# Designing a minibinder for ribosomal protein S18-alanine N-acetyltransferase

The target is ribosomal protein S18-alanine N-acetyltransferase from Candidatus Colimorpha enterica.

Target sequence: MERRADGITVVPLEHSRIGEIAAIEALCFSDPWSEASFFSAAENGMYSFYAAIDPVTGRVCGYGGMFTVCDSAEIATVAVLPEYRGRGIGLMIMNFLITDAEKRGAEAVHLEVRESNLPAIALYEKCGFTKDGRRKGYYRFPKEDAVLMTKHMTSLPL

Starting binder: MSELERFIAPYFLKFREYVKSKNLSRERELELGVILADAAEEAEEKGSEESLDEFRAVVEKILQQ

Backbone model:
């Protein structure tokens, strides 16, 4: 494992930690995934989940998940506990997901993000994602456009 | 991409467009995505015409909601 931030370790999600992940979901999203649905997704091989572990507390401080089918992957979630933000943990999680997508043969990774979520957009741009679309009124409460972003992983011909 | 992946991929694209058009909750989107992924995994494991038909039926049921 080459990617560590301040001793934080990113590992594949262990099913025993899904309760911790569900608690983080409730803190980070107004519309969180349930523990049961998270468990069901983690059981399916097309989904990949990674957890960031704080070695001092032994607890999950962030996580990410993605879905891969054929030559395409989609980032499903990325979350970092508020007190752990700004330390490069989100970037570490994204790099593990992107590496996993590459190993599975994905040629592109896709995501949607609120137009106003500038920190997330900046993170994704740092990971090599570029904006390639928009969906008007995609989000609600408040109503907001989604920015569509894609990272292409295929080498250019000579 | 495998012949099976070529069969499945268009249905996942239809699903993505459906979800975006319905503005589903994050929980409901995940629930439906897992149902679809489970059916796809079953089709990959079995590789039979029956399992492909079952996968298609799952997709059609979701899209009709």
């Amino acid at each position: 494992m080459e990617r560590r931030a301040d001793g934080i370790t990113v590992v594949p999600l262990e099913h025993s930690r899904i309760g911790e992940i569900a608690a983080i979901e409730a803190l980070c999203f107004s519309d969180p995934w349930s523990e049961a649905s998270f468990f069901s997704a983690a059981e399916n091989g097309m989904y990949s989940f990674y957890a960031a572990i704080d070695p001092v507390t032994g607890r999950v401080c962030g996580y990410g998940g993605m879905f891969t089918v054929c030559d395409s992957a989609e980032i499903a979630t990325v979350a970092v506990l508020p007190e752990y933000r700004g330390r490069g943990i989100g970037l570490m999680i994204m790099n593990f997901l992107i590496t996993d997508a590459e190993k599975r043969g994905a040629e592109a990774v896709h995501l949607e993000v609120r137009e106003s979520n500038l920190p997330a957009i900046a993170l994704y741009e740092k990971c090599g994602f570029t904006k390639d679309g928009r969906r008007k009124g995609y989000y609600r409460f408040p109503k907001e456009d989604a920015v569509l972003m894609t990272k292409h992983m295929t080498s250019l011909p000579l | 991409m495998s012949e099976l992946e070529r069969f499945i991929a268009p249905y996942f694209l239809k699903f993505r467009e459906y979800v975006k058009s319905k503005n589903l909750s994050r929980e409901r989107e995940l629930e439906l995505g897992v149902i679809l992924a489970d059916a796809a995994e079953e089709a990959e494991e079995k590789g039979s015409e029956e399992s492909l038909d079952e996968f298609r039926a799952v997709v059609e049921k979701i899209l009709q909601q």

Every structure here, and every gain, loss or tie, is a computed estimate rather than a measurement.

## The start of helix 2 and the face of helix 1

Problem: What does R26K+E27A+E31L do to the starting binder, our first incumbent?

Solution: It is far less likely to bind, by the model, and has no reliable pose. In the incumbent, R26 forms a salt bridge with target E25, rests against F29, D31 and W33, and hydrogen-bonds to T77 and nearby backbone. Binder E27 hydrogen-bonds to target S34 and S37. Lysine lacks arginine's flat, branched head and alanine has no polar group, so both networks probably suffer.

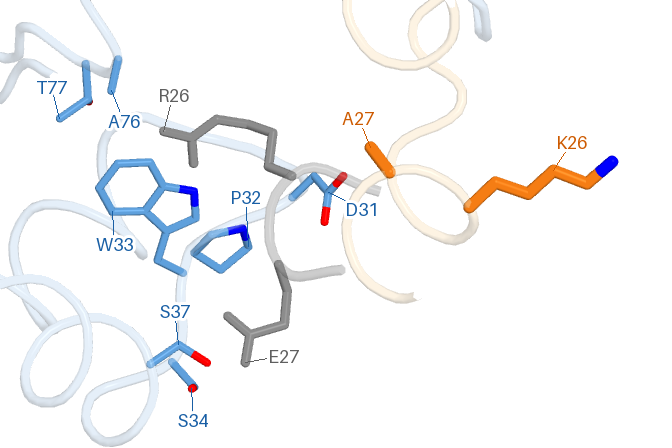
R26K+E27A, laid onto the incumbent's pose near target D31, W33, S34 and T77, with old side chains gray, new ones orange and target residues blue. Only one of the repeated predictions is pictured each time, with dashes for its possible hydrogen bonds; the description keeps to bonds found in a majority of the models.

Problem: How does the binder take E5Y+E31L?

Solution: The pair is expected to reduce affinity. Tyrosine touches target C70 as glutamate did, and position 31 still only grazes target S37. These contacts do not explain the drop.

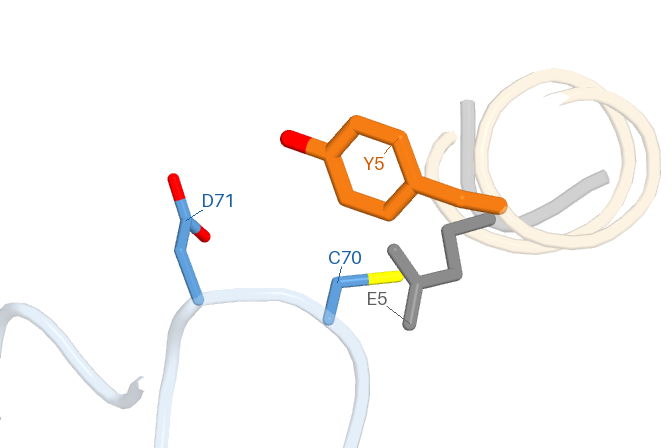
E5Y beside target C70 and D71.

Problem: What follows from R16K+A40R?

Solution: The modelled interface deteriorates. Binder R16, on helix 1, bridges target E74 and E112, whereas lysine here reaches only E74. R40 lies against target M46, as alanine did. The lost bridge may matter, but the effects of the two edits cannot be separated.

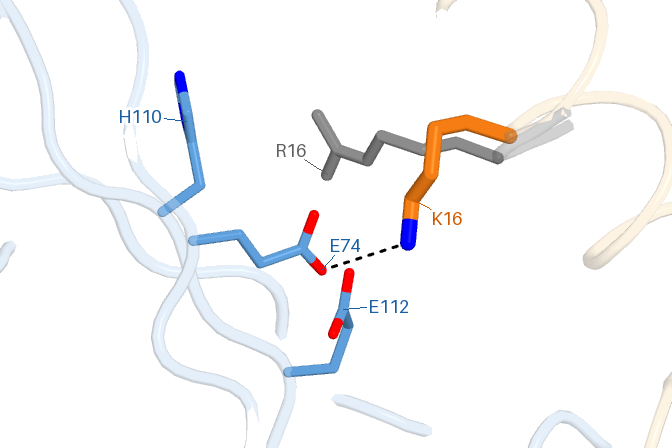
R16K near target E74, H110 and E112.

Problem: And what of R16K+L30A?

Solution: This candidate is expected to enhance affinity and becomes the incumbent. K16 now reaches both target glutamates, though it sits near the like-charged R135, so lysine can serve this acidic patch. Shrinking binder L30 on helix 2 keeps contact with target W33 but gives up S37 and Y47. The contacts offer no clear reason for the gain.

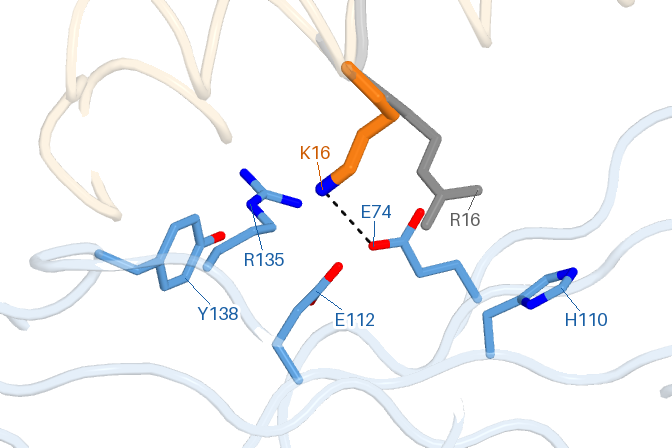
R16K among target E74, E112 and R135.

Problem: With K16 and A30 in place, how does F12M+R26K+A30K fare?

Solution: It is expected to hurt greatly, and the model cannot place it with confidence. The edits remove the ring that meets target F67 and V69, put a charge beside target W33, and again replace R26. That last edit is a suspect, though not an isolated one.

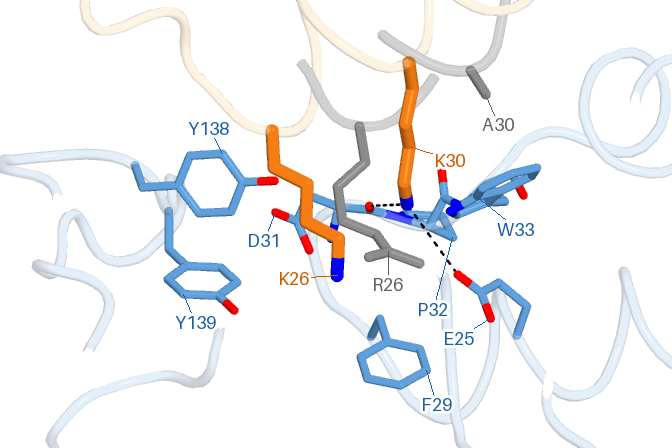
R26K+A30K near target E25, F29, D31 and W33.

## Along helix 2

Problem: What happens with A37N+A40I?

Solution: The modelled interface deteriorates sharply. Binder N37 hydrogen-bonds to target S40 and N44, but I40 only brushes M46, which alanine had rested against. The pose shifts, and helix 1 gains contacts with target M46, Y47 and V69 while losing its touch on C70 and its bridge to E74. A local hydrogen bond may be poor compensation for a displaced binder.

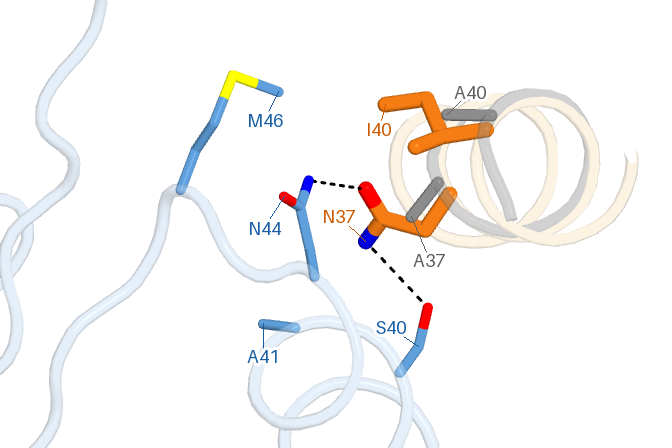
A37N+A40I near target S40, N44 and M46, with the old binder laid onto the new pose.

Problem: Where does E5Q+F12Y+A30L+V34I lead?

Solution: By the model, it is much less likely to bind. Binder Q5 stays against target C70, Y12 adds a hydrogen bond to E74, L30 recovers S37 and Y47, and I34 adds S37. The contacts leave the loss unexplained, and they show that a fuller interface need not be a better one.

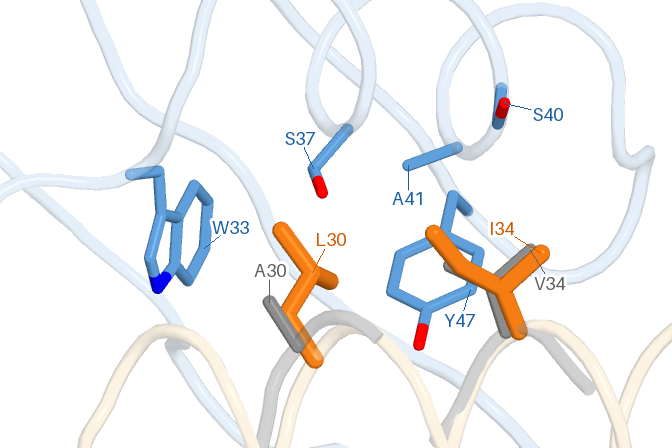
V34I+A30L against target W33, S37 and Y47.

Problem: What does the model make of K20R+R26Q+E31A+A37F?

Solution: It expects a large reduction in affinity and finds no dependable pose. Neutral glutamine at binder position 26 cannot form a salt bridge with target E25. Position 20 stays positive near target R135, and position 37 becomes much bulkier, so there are several possible causes.

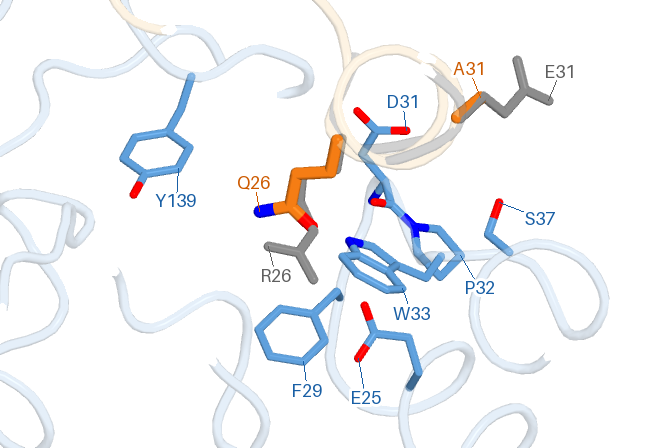
R26Q+E31A near target E25, D31, W33 and S37.

Problem: What comes of shortening two binder acids with E29D+E44D?

Solution: This is expected to hurt. Position 29 still skims target Y138, while position 44 loses its faint touch on M46. Aspartate generally suits helices less well than glutamate, which may matter more than these marginal contacts.

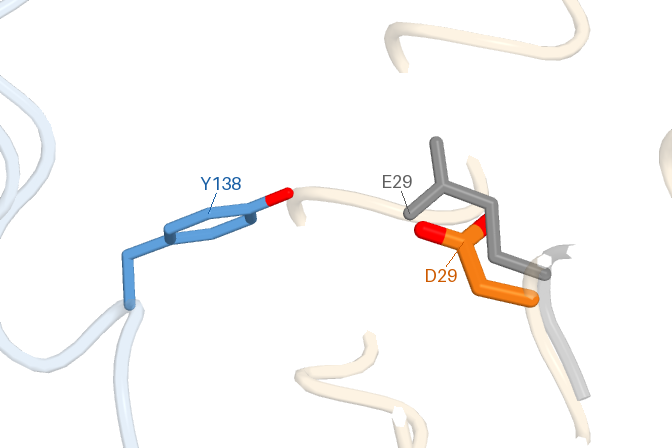
E29D beside target Y138.

Problem: How about E29R+V34I+A37L?

Solution: The modelled interface improves, and all three edits carry forward. Binder R29 lies along target Y138 and hydrogen-bonds to it, backbone included. I34 extends to target S37. L37 keeps its backbone bond to target N44 and spreads over M46, Y47, F67 and V69, a largely nonpolar patch that suits leucine. Any of these could contribute.

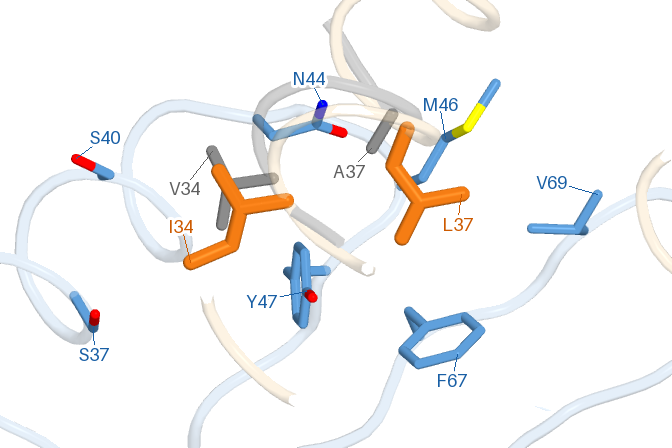
V34I+A37L against target S37, M46, Y47, F67 and V69.

Problem: What effect does F15L+I34T+E44F have on this incumbent?

Solution: Affinity is expected to fall steeply. Binder I34 covered target S37, S40, A41 and Y47, but the smaller, more polar threonine retains only S40. Position 15 has no lasting contact either way, and F44 meets target M46 as glutamate did. Thinner packing at 34 is a plausible contributor.

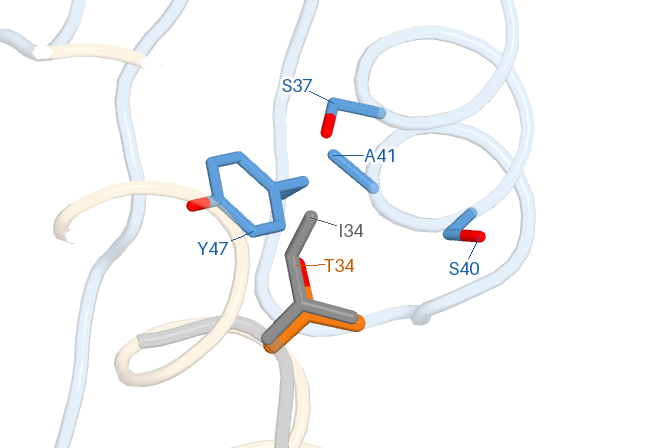
I34T near target S37, S40, A41 and Y47.

Problem: What does I34T+L37G do?

Solution: The model finds it far less likely to bind. Binder T34 again holds only target S40, and G37 gives up leucine's nonpolar patch, merely grazing N44 and M46. Binder R29 also loses its bond to the Y138 backbone. Trimming both positions together probably leaves too little against this surface.

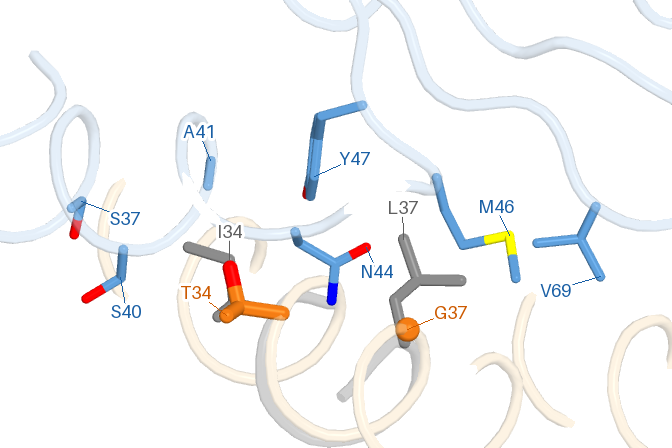
I34T+L37G facing target S40, N44, M46 and Y47.

Problem: How does F12Y+G33T+L37G+D38F compare?

Solution: It is expected to help, and it takes over as incumbent. G37 again sheds leucine's contacts, but here I34 remains and gains a backbone bond to target N44. Binder T33 reaches target F67, F38 trades a hydrogen bond to N44 for packing against E43 and N44, and Y12 stays on F67 and V69. The neighbours may make up for the missing leucine, though no single edit can take the credit.

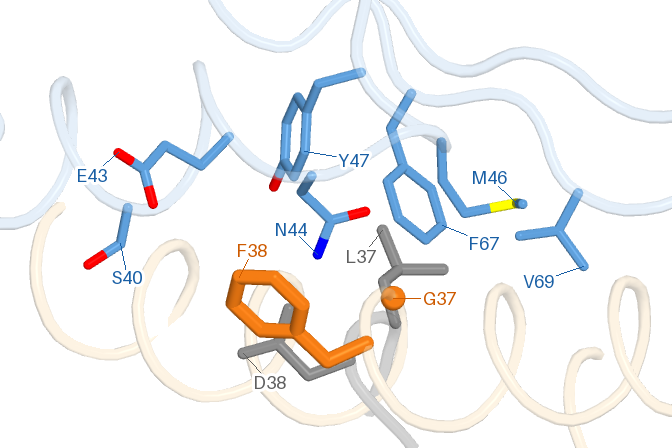
L37G+D38F near target E43, N44, M46 and F67.

## The helix ends and the connecting loop

Problem: What is the result of V19P+K20Y+L24A+A30L?

Solution: A large loss of affinity is predicted, with no trustworthy pose. The incumbent's K20 bridges target E112 and leans on Y138, and tyrosine cannot supply that charge. Proline may distort helix 1, alanine shortens a loop residue that skims target Y138 and R140, and leucine restores bulk beside W33.

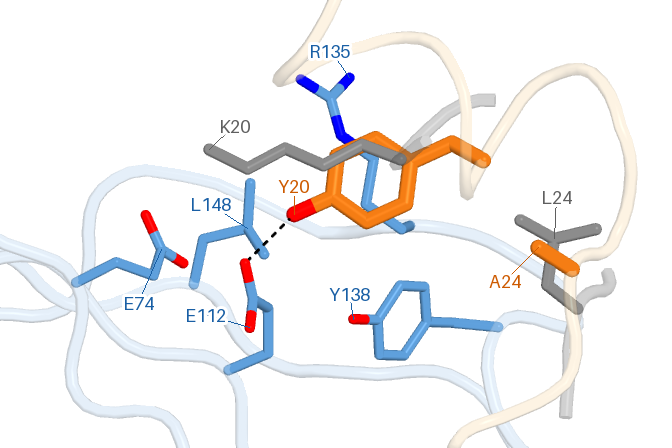
K20Y+L24A near target E112, R135 and Y138.

Problem: What about L4I+A9V+I34T?

Solution: Predicted affinity is essentially unchanged, and the incumbent stays. Binder position 4 remains out of contact, while V9 sits more firmly against target C70. T34 loses packing as before, but now hydrogen-bonds to target Y47 and keeps the backbone bond to N44. These contacts may offset the loss, so threonine's cost seems to depend on its surroundings.

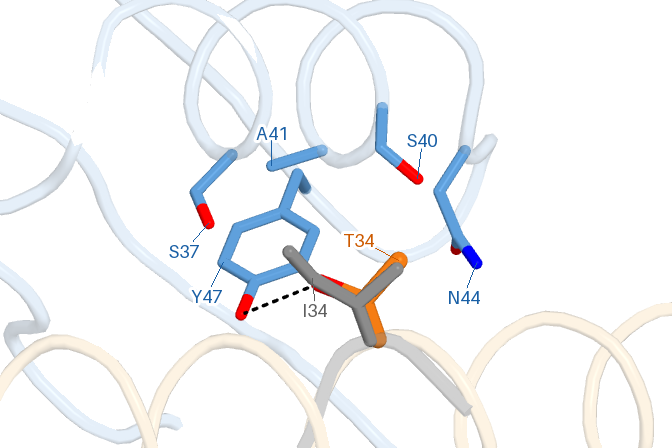
I34T near target S40, N44 and Y47.

Problem: How does the interface respond to S25G+R26I+L36Y+E44V?

Solution: In the model, it deteriorates. Binder I26 keeps a backbone bond to target D31 and touches D31 and Y139, but loses E25, F29, W33 and T77. G25 remains peripheral, Y36 meets target F67 as leucine did, and V44 lets go of M46. The loss of arginine's network is a likely contributor, although a pose survives without it.

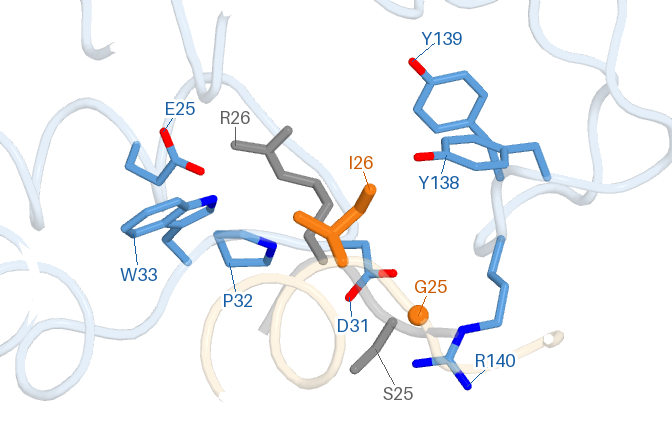
R26I+S25G near target E25, D31, W33 and Y139.

Problem: What does Y12Q+K16R+K20P+R29H bring?

Solution: The candidate is expected to hurt substantially. Binder Q12 loses target F67, R16 turns from S72 and E74 toward H110, and P20 forfeits the E112 bridge. H29 exchanges target Y138 for a hydrogen bond to E74. Helix 1 thus loses both aromatic packing and its salt bridges, which probably outweighs the new bonds.

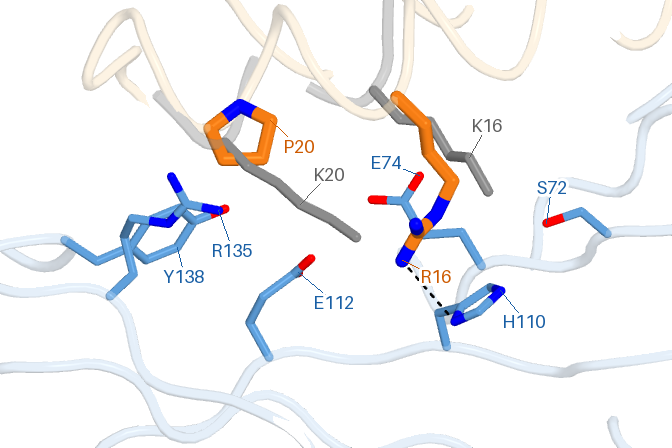
K16R+K20P near target E74, H110, E112 and Y138.

## What this target wants

The best design is the incumbent established by F12Y+G33T+L37G+D38F, which also carries R16K, E29R, L30A and V34I. It is predicted to bind far better than the start, with a confidently modelled interface.

Final binder: MSELERFIAPYYLKFKEYVKSKNLSRERRAELTIILGFAAEEAEEKGSEESLDEFRAVVEKILQQ

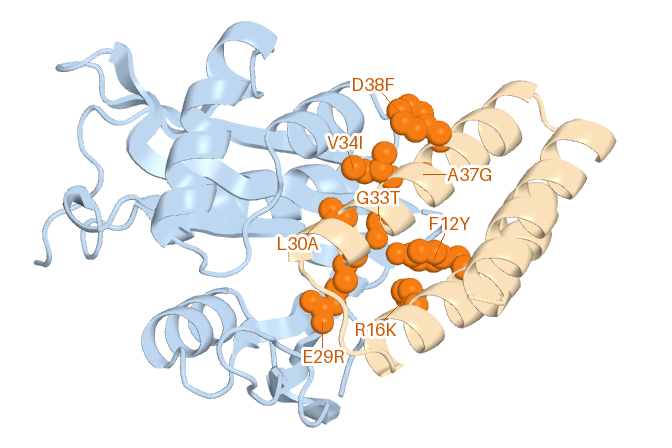
The final complex, with the target pale blue, the binder pale orange and side chains that differ from the start as orange spheres.

The predictions favor arginine at binder position 26, where one side chain combines a salt bridge to target E25, hydrogen bonding and aromatic packing. Every candidate that replaced it fared worse, although each carried other edits. Beside it, the best design keeps E27 against target S34 and S37, arginine at 29 along Y138, and a small residue at 30 against W33.

On binder helix 1, they favor an aromatic ring at 12 over target F67 and V69, and lysines at 16 and 20 facing E74 and E112. On helix 2, they favor isoleucine at 34 against the target's S37–A41 helix and Y47, with threonine tolerated in only one setting. The surface around target N44 and F67 accepts either leucine at binder position 37, or glycine there in the company of T33, I34 and F38.

The predictions argue against trimming binder positions 34 and 37 together without adding contact nearby. Candidates with proline late in helix 1, larger residues at 30 or 40, or aspartate at 29 and 44 also fared worse, though none of those edits was tested alone.